# Reading the interface between a minibinder and MioC

The target is the FMN-binding protein MioC from Ferrimonas: MTIKLALIVGTTMGNAEAVADELLPELEKRQFEVTYSLAPTAELLADCSHWLVVCSTHGAGDLPDNLHPWFDWIQQKPSLNGKKFALCGIGDSSYDTFCGALKQIDPQLRSCGMIPFVDKIEIDVQQLDLPEDQALSWLEQWPIMIR

The starting design is a 94-residue minibinder: RRRRRREGMTPEEREREQREEREFLGNQIKRYQLLIAILRAELRAAERDGADGDVIAAIRRKLVRAQKYLIRYTRHYRENLAESARDAARRRRQ

Co-folded model of the target and the binder:
Amino acid sequence: MTIKLALIVGTTMGNAEAVADELLPELEKRQFEVTYSLAPTAELLADCSHWLVVCSTHGAGDLPDNLHPWFDWIQQKPSLNGKKFALCGIGDSSYDTFCGALKQIDPQLRSCGMIPFVDKIEIDVQQLDLPEDQALSWLEQWPIMIR
Amino acid sequence: RRRRRREGMTPEEREREQREEREFLGNQIKRYQLLIAILRAELRAAERDGADGDVIAAIRRKLVRAQKYLIRYTRHYRENLAESARDAARRRRQ
Repeated sequence: MTIKLALIVGTTMGNAEAVADELLPELEKRQFEVTYSLAPTAELLADCSHWLVVCSTHGAGDLPDNLHPWFDWIQQKPSLNGKKFALCGIGDSSYDTFCGALKQIDPQLRSCGMIPFVDKIEIDVQQLDLPEDQALSWLEQWPIMIR
Repeated sequence: RRRRRREGMTPEEREREQREEREFLGNQIKRYQLLIAILRAELRAAERDGADGDVIAAIRRKLVRAQKYLIRYTRHYRENLAESARDAARRRRQ
């Protein structure tokens, strides 16, 4: 049984896109049917039972510009009951707004009826480990069977 | 509103954000220059010591990724400087 997963990417300097690009082949090896998008629409996401959001934070704690239309739609509280999500944030711990985009996204998805299928990761660009390596290690820790 | 925040920024606020961004980018450039130097030394040691091919390949992958970050941050730094110079030139215009 193939899970249709939307890989939703929010990026300002290319860091989230670099992470998502490395996750994509590993997700496919896990037999996910992946839809990769920087401009997700309700129509594109309708058939995806699972959403993975890889998102950097803009300096003021905001979402990257490319995800604002998607987030505006989420704030209208569409019914997403039965859908699952995971969050991978990329931020800088030297700012008070560290991974602030995830702090906005997490409660909004839950308010639409979504439930996380794995614990989120918050990647700090101040760490010596490359963001891609941190994300890949996190993916490796996912349960063998995703529900 | 998202639109208001972008369009309502004063010249002083924009200049401050540009300086803060440059400071961040400069710090990241230095960190990646150091990481690349470390990885190159590790690669040379692994090759000298006859390490397994999988070990050598893993170091090379990290080196390529680190170099891509350095290139990307350096480009953003240069773009930031160019934007700052254009803003300064506009303020001097008669």

The site includes a target loop carrying T12, M13 and G14, followed by helical N15, A18 and E22. Another target loop, from V125 to L130, leads into helical P131, E132 and D133, while H58, D65, D92 and Y95 also belong to the site. The binder meets this surface mainly with helices 2 and 3.

Nothing here was measured: every structure and outcome is a computational prediction. Each trial changes the binder and is compared with the template, meaning the best design so far.

## 1. R65L, R72Y and Y73F

The variant with R65L, R72Y and Y73F looks like a far worse binder than the template in the prediction. All three changes lie on helix 3. In the template, binder R65 forms salt bridges with target E22 and D133, binder R72 hydrogen-bonds to the target's M13 backbone and N15, and binder Y73 also bonds to N15. The variant cannot be placed reliably on the target. Losing so much polar anchoring is a plausible cause, but the changes cannot be judged separately.

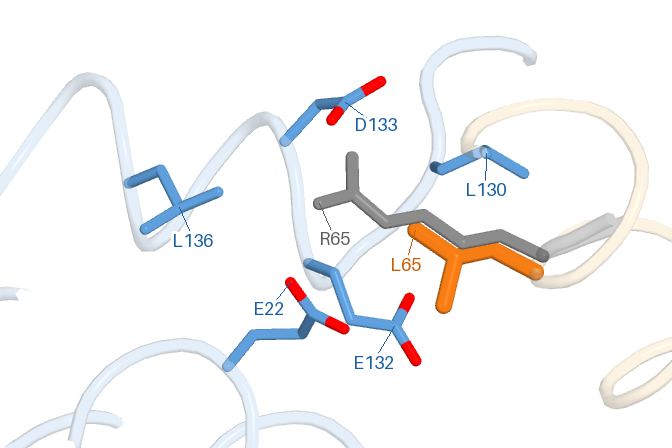
Binder change R65L near target E22, L130 and D133, with the old side chain gray, the new one orange and target residues blue. Dashes in these pictures mark polar contacts in a single prediction; a bond that most other predictions lack is treated as absent in the text.

## 2. F24Y

F24Y, compared with the template, is predicted to reduce affinity. Binder F24, on helix 2, rests against target M13, D92 and V125. Tyrosine keeps M13 and D92 but trades V125 for Y95, while binder R2 gains contact with target H58. The added hydroxyl may suit the nonpolar V125 poorly. F24 stays.

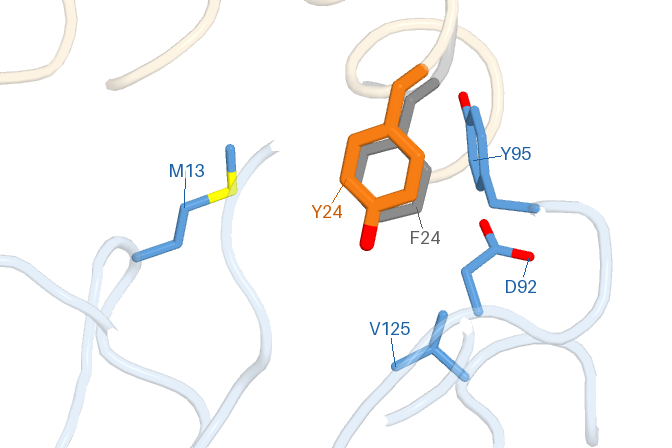
Binder change F24Y among target M13, D92, Y95 and V125.

## 3. R31H, K62F and R72I

With R31H, K62F and R72I, predicted binding deteriorates sharply relative to the template. Binder R31 normally reaches from helix 2 to hydrogen-bond with the backbone of target Q126 and Q127. On helix 3, binder K62 lies against target L130, and binder R72 holds the target's M13 loop. No dependable complex emerges. Histidine is shorter than arginine and isoleucine has no side-chain donor, so two separate anchors may fail together.

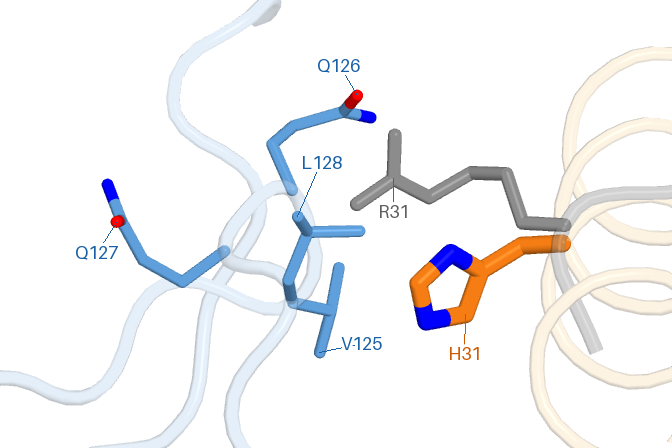
Binder change R31H, overlaid on the earlier complex, beside target V125 to L128.

## 4. Y69H

Y69H in the binder is predicted to bind better than the template. Tyrosine at this helix 3 position contacts target N15, L130, P131 and E132, hydrogen-bonding to E132. Histidine gives up L130, keeps P131 and the E132 bond, and adds a hydrogen bond to N15. A compact ring with two nitrogens seems well suited to these polar neighbors. This variant becomes the template.

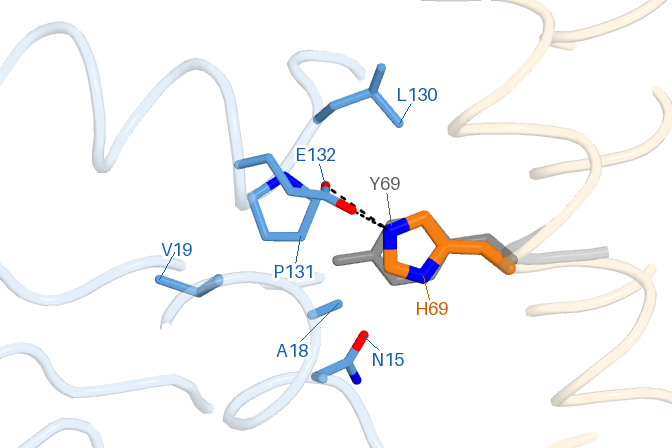
Binder change Y69H among target N15, L130, P131 and E132.

## 5. R2L

The R2L variant is predicted to be neither a better nor a worse binder than the template. Binder R2, on helix 1, has no persistent partner, and leucine only grazes target D65. There appears to be little to gain or lose here, and the change is not kept.

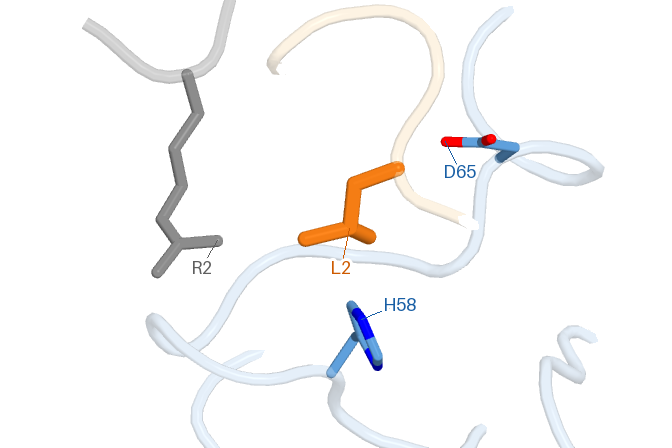
Binder change R2L near target H58 and D65, with the old binder overlaid on the new complex.

## 6. E12P, E23R and Y73F

Together, E12P, E23R and Y73F are predicted to enhance affinity over the template. Binder positions 12 and 23, on helix 2, make no lasting target contact before or after. Binder F73 loses the tyrosine's hydrogen bond to target N15 and only brushes M13 and N15. Binder R5 also loses its salt bridge to target D62, and binder R65 its contact with target E132.

These contacts do not explain the gain. Still, Y73F also appeared in trial 1, and its tolerance here points suspicion toward the arginine changes there. All three changes enter the template.

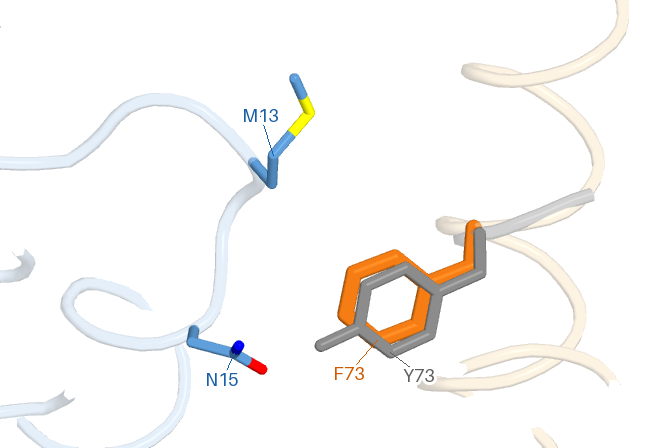
Binder change Y73F beside target M13 and N15.

## 7. R4E, E21D and H76F

With R4E, E21D and H76F, modelled binding improves on the template. Binder position 4 loses a faint contact with target D65, and the shorter D21 still meets target M13. On helix 3, binder F76 gives up histidine's hydrogen bond to the M13 backbone but stays against that residue. Phenylalanine is a natural partner for nonpolar methionine, which may help, although no variant isolates its contribution. All three are carried forward.

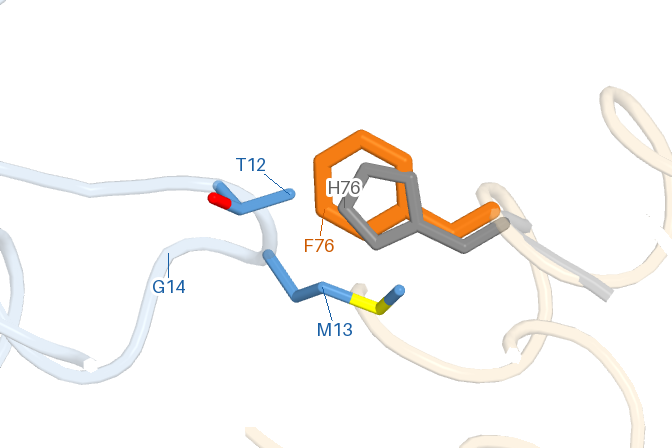
Binder change H76F beside target T12, M13 and G14.

## 8. R2Y, R5Y and E20N

R2Y, R5Y and E20N in the binder are predicted to leave binding on par with the template. By now, binder R5 hydrogen-bonds to target H58 and forms a salt bridge with target D65. Y5 loses both, and binder N20 drops a marginal contact with target Y95. Binder R31 also loses its bond to the target's Q126 backbone.

Meanwhile, binder Y2 settles against target M13 and binder R3 against target T12. Either the gains offset the losses or these contacts matter little. The template stands.

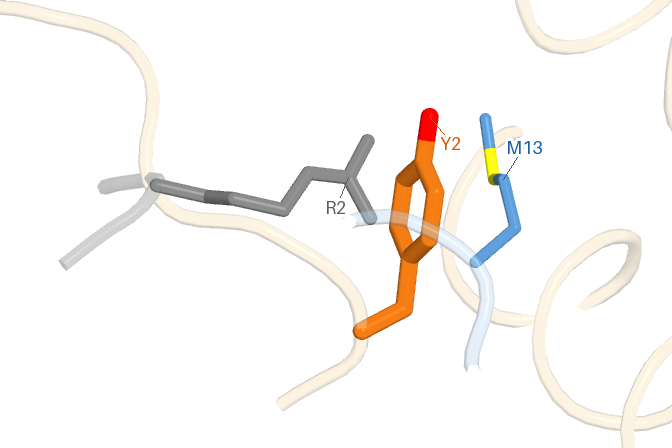
Binder change R2Y beside target M13, with the old binder overlaid on the new complex.

## 9. E20P

The E20P variant looks like a worse binder than the template in the model. Binder E20 only skims target Y95, whereas proline contacts target M13 and the binder shifts position. Binder Q18 gains target H58 and D65, and binder F73 gains M13, but binder D21 leaves M13 and binder Y32 leaves target L130. Proline lacks the backbone NH used in helical hydrogen bonding, so it may distort helix 2. E20 stays.

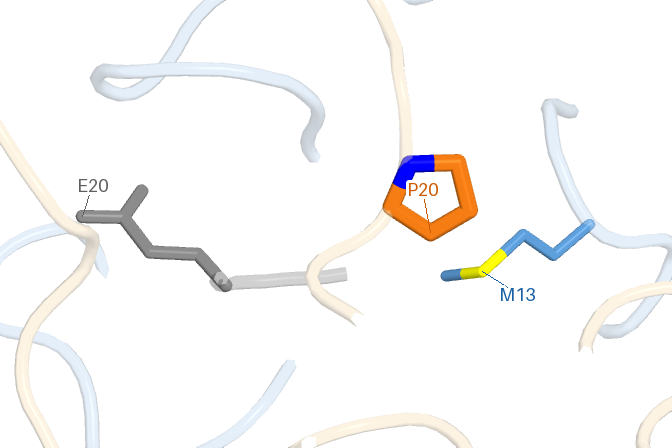
Binder change E20P beside target M13, with the old binder overlaid on the new complex.

## 10. R23M, F24D and K62W

R23M, F24D and K62W are predicted to reduce affinity greatly compared with the template. Binder R23 has no regular partner, but binder F24 covers target M13, D92 and V125, and binder K62 meets target L130. The model finds no convincing arrangement for the variant. Aspartate would remove the ring and bring negative charge near target D92, while tryptophan might crowd L130. Either could contribute.

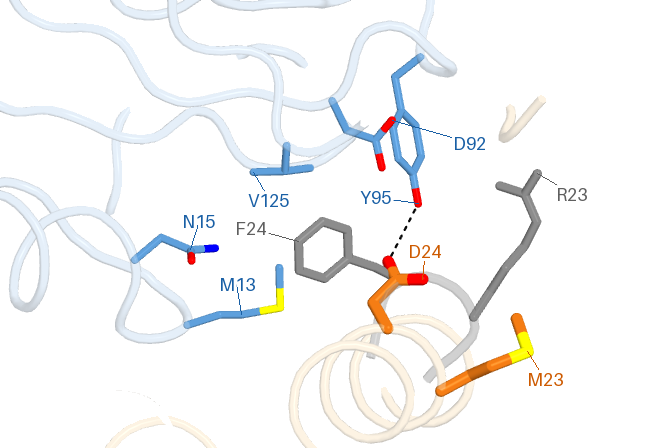
Binder changes F24D and R23M near target M13, D92, Y95 and V125.

## 11. R5I, Q28L and H69F

For R5I, Q28L and H69F, computed binding falls far below the template's, and the binder's placement becomes uncertain. Each change removes a hydrogen-bonding side chain: binder R5 bonds to target H58, binder Q28 on helix 2 to the target's V125 backbone, and binder H69 to target E132. Since R5 was replaced without net cost in trial 8, positions 28 and 69 are the likelier causes.

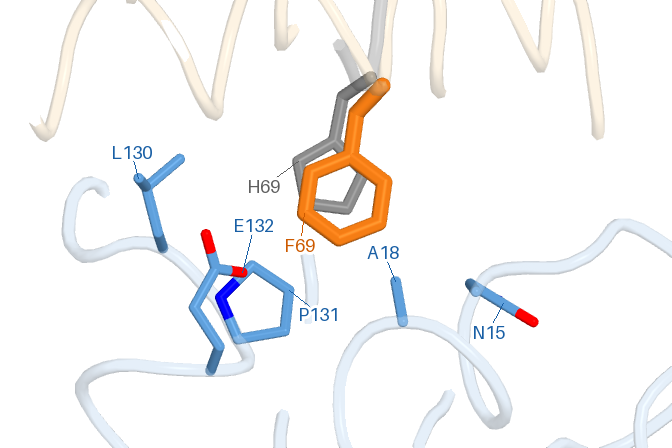
Binder change H69F among target N15, L130, P131 and E132.

## 12. R2L, R5S and R23H

R2L, R5S and R23H in the binder give predicted binding about level with the template. Binder S5 loses the arginine's bonds to target H58 and D65, but binder R6 takes over the salt bridge. Binder L2 and H23 only brush target H68 and Y95, respectively, and binder R31 loses its target Q126 backbone bond. Neighboring arginines on helix 1 seem able to cover for one another. Nothing is carried forward.

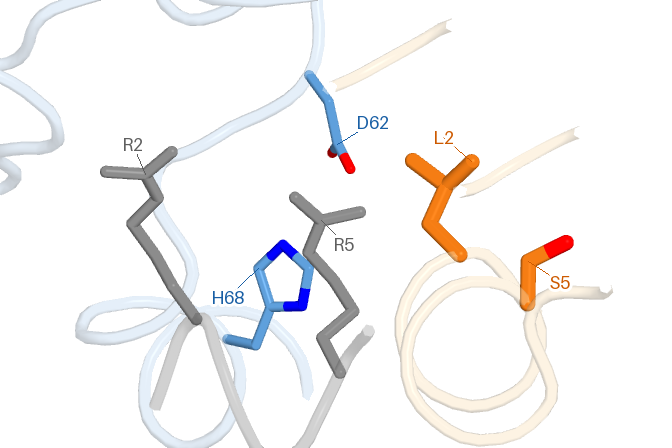
Binder changes R2L and R5S near target D62 and H68, with the old binder overlaid on the new complex.

## 13. Q28V

The Q28V variant is predicted to be a much worse binder than the template. Binder Q28 lies against target V125 and hydrogen-bonds to its backbone, while valine makes no sustained contact. Binder F24 also loses V125, and binder Y32 loses target L130. New contacts, from binder L35 to target L128 and binder F73 to target M13 and N15, do not compensate.

This single change suggests that glutamine's reach and amide help seat helix 2, although valine's low helix propensity may also matter. Q28 stays.

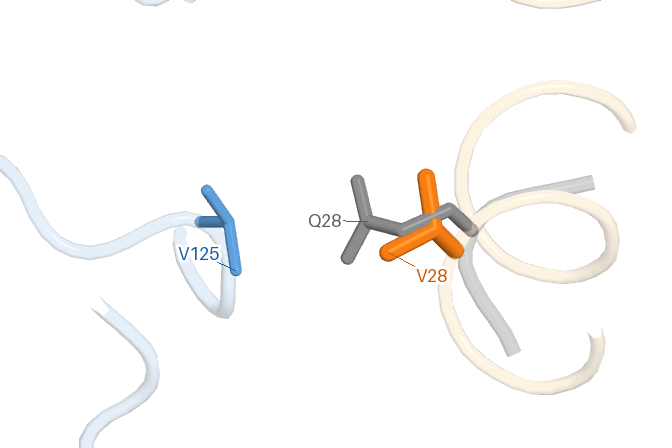
Binder change Q28V beside target V125.

## 14. D21M, L25V and R72L

D21M, L25V and R72L, compared with the template, are predicted to weaken binding. Binder M21 and V25 both keep target M13, and M21 adds target H58. Binder L72 rests on target G14 and N15 but cannot reproduce arginine's hydrogen bonds, and binder Q28 loses its bond to the target's V125 backbone.

Binder F24, R65 and K68 gain contacts with target H58, E132 and A18, respectively. Extra packing apparently fails to repay the lost hydrogen bonds, and the template is retained.

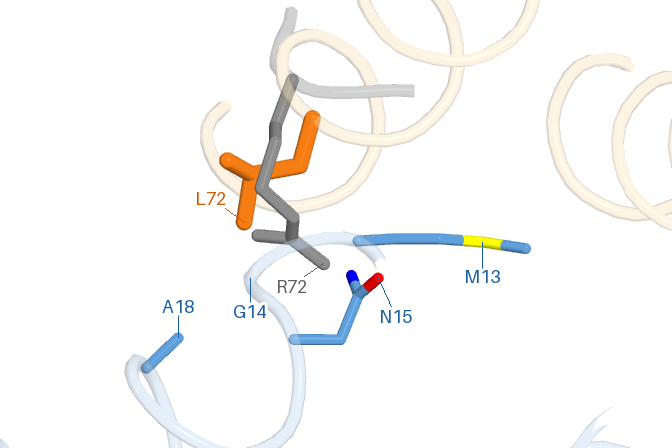
Binder change R72L beside target M13, G14, N15 and A18.

## 15. L35Y, R65N and R72S

With L35Y, R65N and R72S, expected binding drops steeply relative to the template, and no trustworthy complex is found. Binder L35 and R65 both normally lie against target L130. Tyrosine adds bulk there, neutral asparagine cannot form salt bridges with target E22 and D133, and serine is probably too short to replace binder R72 at the target's M13 loop. Any of these could be responsible.

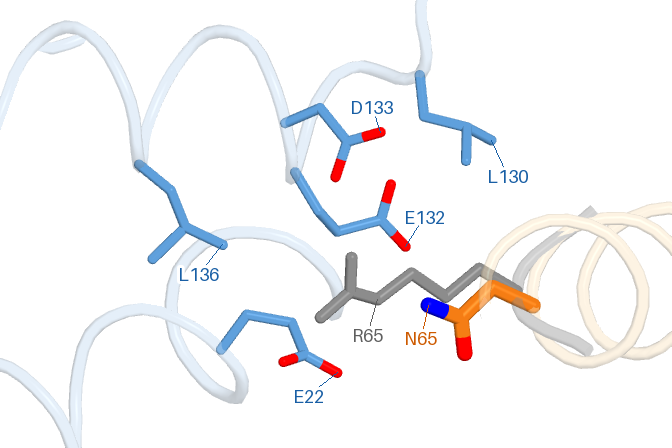
Binder change R65N, overlaid on the earlier complex, near target E22, L130 and D133.

## 16. I38W, H69Y and R72T

I38W, H69Y and R72T in the binder are predicted to give far poorer binding than the template. Binder I38, on helix 2, only grazes target L128, so the room available for tryptophan is unclear. H69Y reverses the change from trial 4, and threonine lacks binder R72's reach toward target M13 and N15. The variant has no reliable placement, so these remain suspects rather than isolated causes.

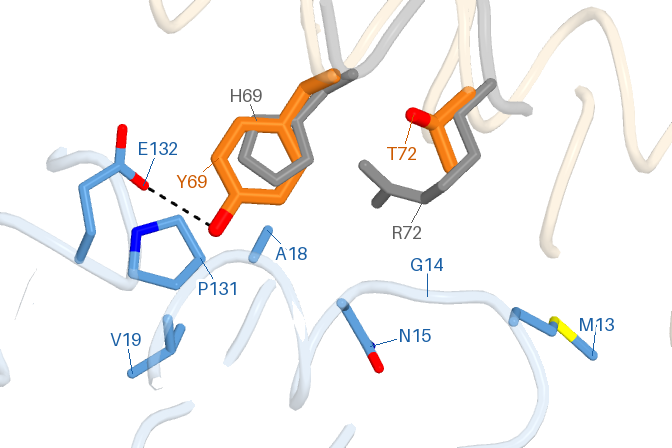
Binder changes H69Y and R72T near target M13, N15, P131 and E132.

## 17. D21P, R23K and R72K

The variant with D21P, R23K and R72K looks far worse than the template in predicted binding. Binder K23, like R23, stays clear of the target, and binder P21 keeps only a faint contact with target M13. Binder K72 still meets target M13 and G14 and bonds to N15, but loses the M13 backbone hydrogen bond. Lysine preserves charge without arginine's broad array of donors. However, proline may also disturb helix 2, so the loss cannot be assigned to lysine alone.

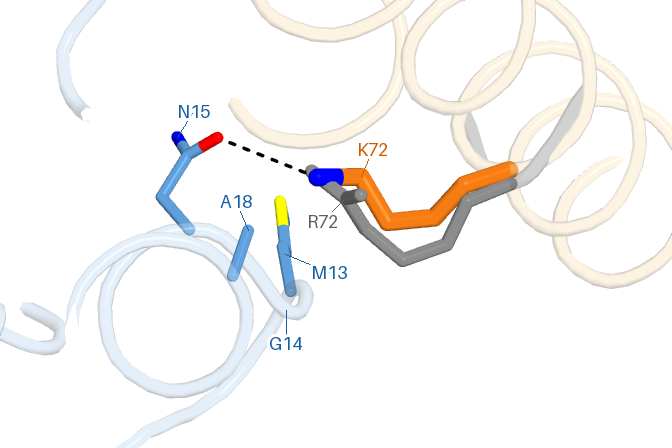
Binder change R72K beside target M13, G14, N15 and A18.

## What this target wants

The best design comes from trial 7 and carries R4E, E12P, E21D, E23R, Y69H, Y73F and H76F. It is predicted to bind far better than the starting design, with a confidently modelled interface.

Its sequence is: RRRERREGMTPPEREREQREDRRFLGNQIKRYQLLIAILRAELRAAERDGADGDVIAAIRRKLVRAQKHLIRFTRFYRENLAESARDAARRRRQ

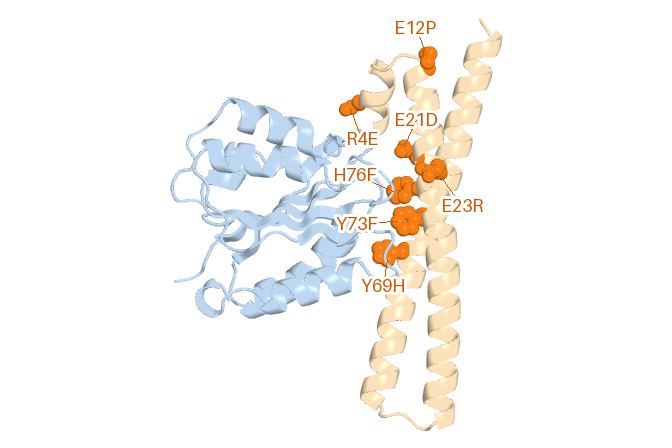
The final complex, with the target pale blue, the binder pale orange and side chains that differ from the start as orange spheres.

The predictions favor a largely nonpolar surround for target M13, supplied by binder F24, L25 and F76. Target L130 is covered by binder Y32, L35, K62 and R65.

Around these patches, they favor polar side chains with the right reach. Binder Q28 and R31 hold the backbone of target V125 to Q127, binder R65 pairs with target E22 and D133, and binder H69 bonds to target E132. Binder R72 ties the target's M13 backbone to N15. Every variant replacing it fares worse, though always with other changes present. Single changes give the clearest evidence: phenylalanine over tyrosine at binder position 24, glutamine over valine at 28, and histidine over tyrosine at 69.

Binder positions 2, 5 and 23 appear tolerant. The predictions argue against proline at binder position 20 and possibly 21, and against replacing the long polar anchors of helices 2 and 3 with short or nonpolar side chains.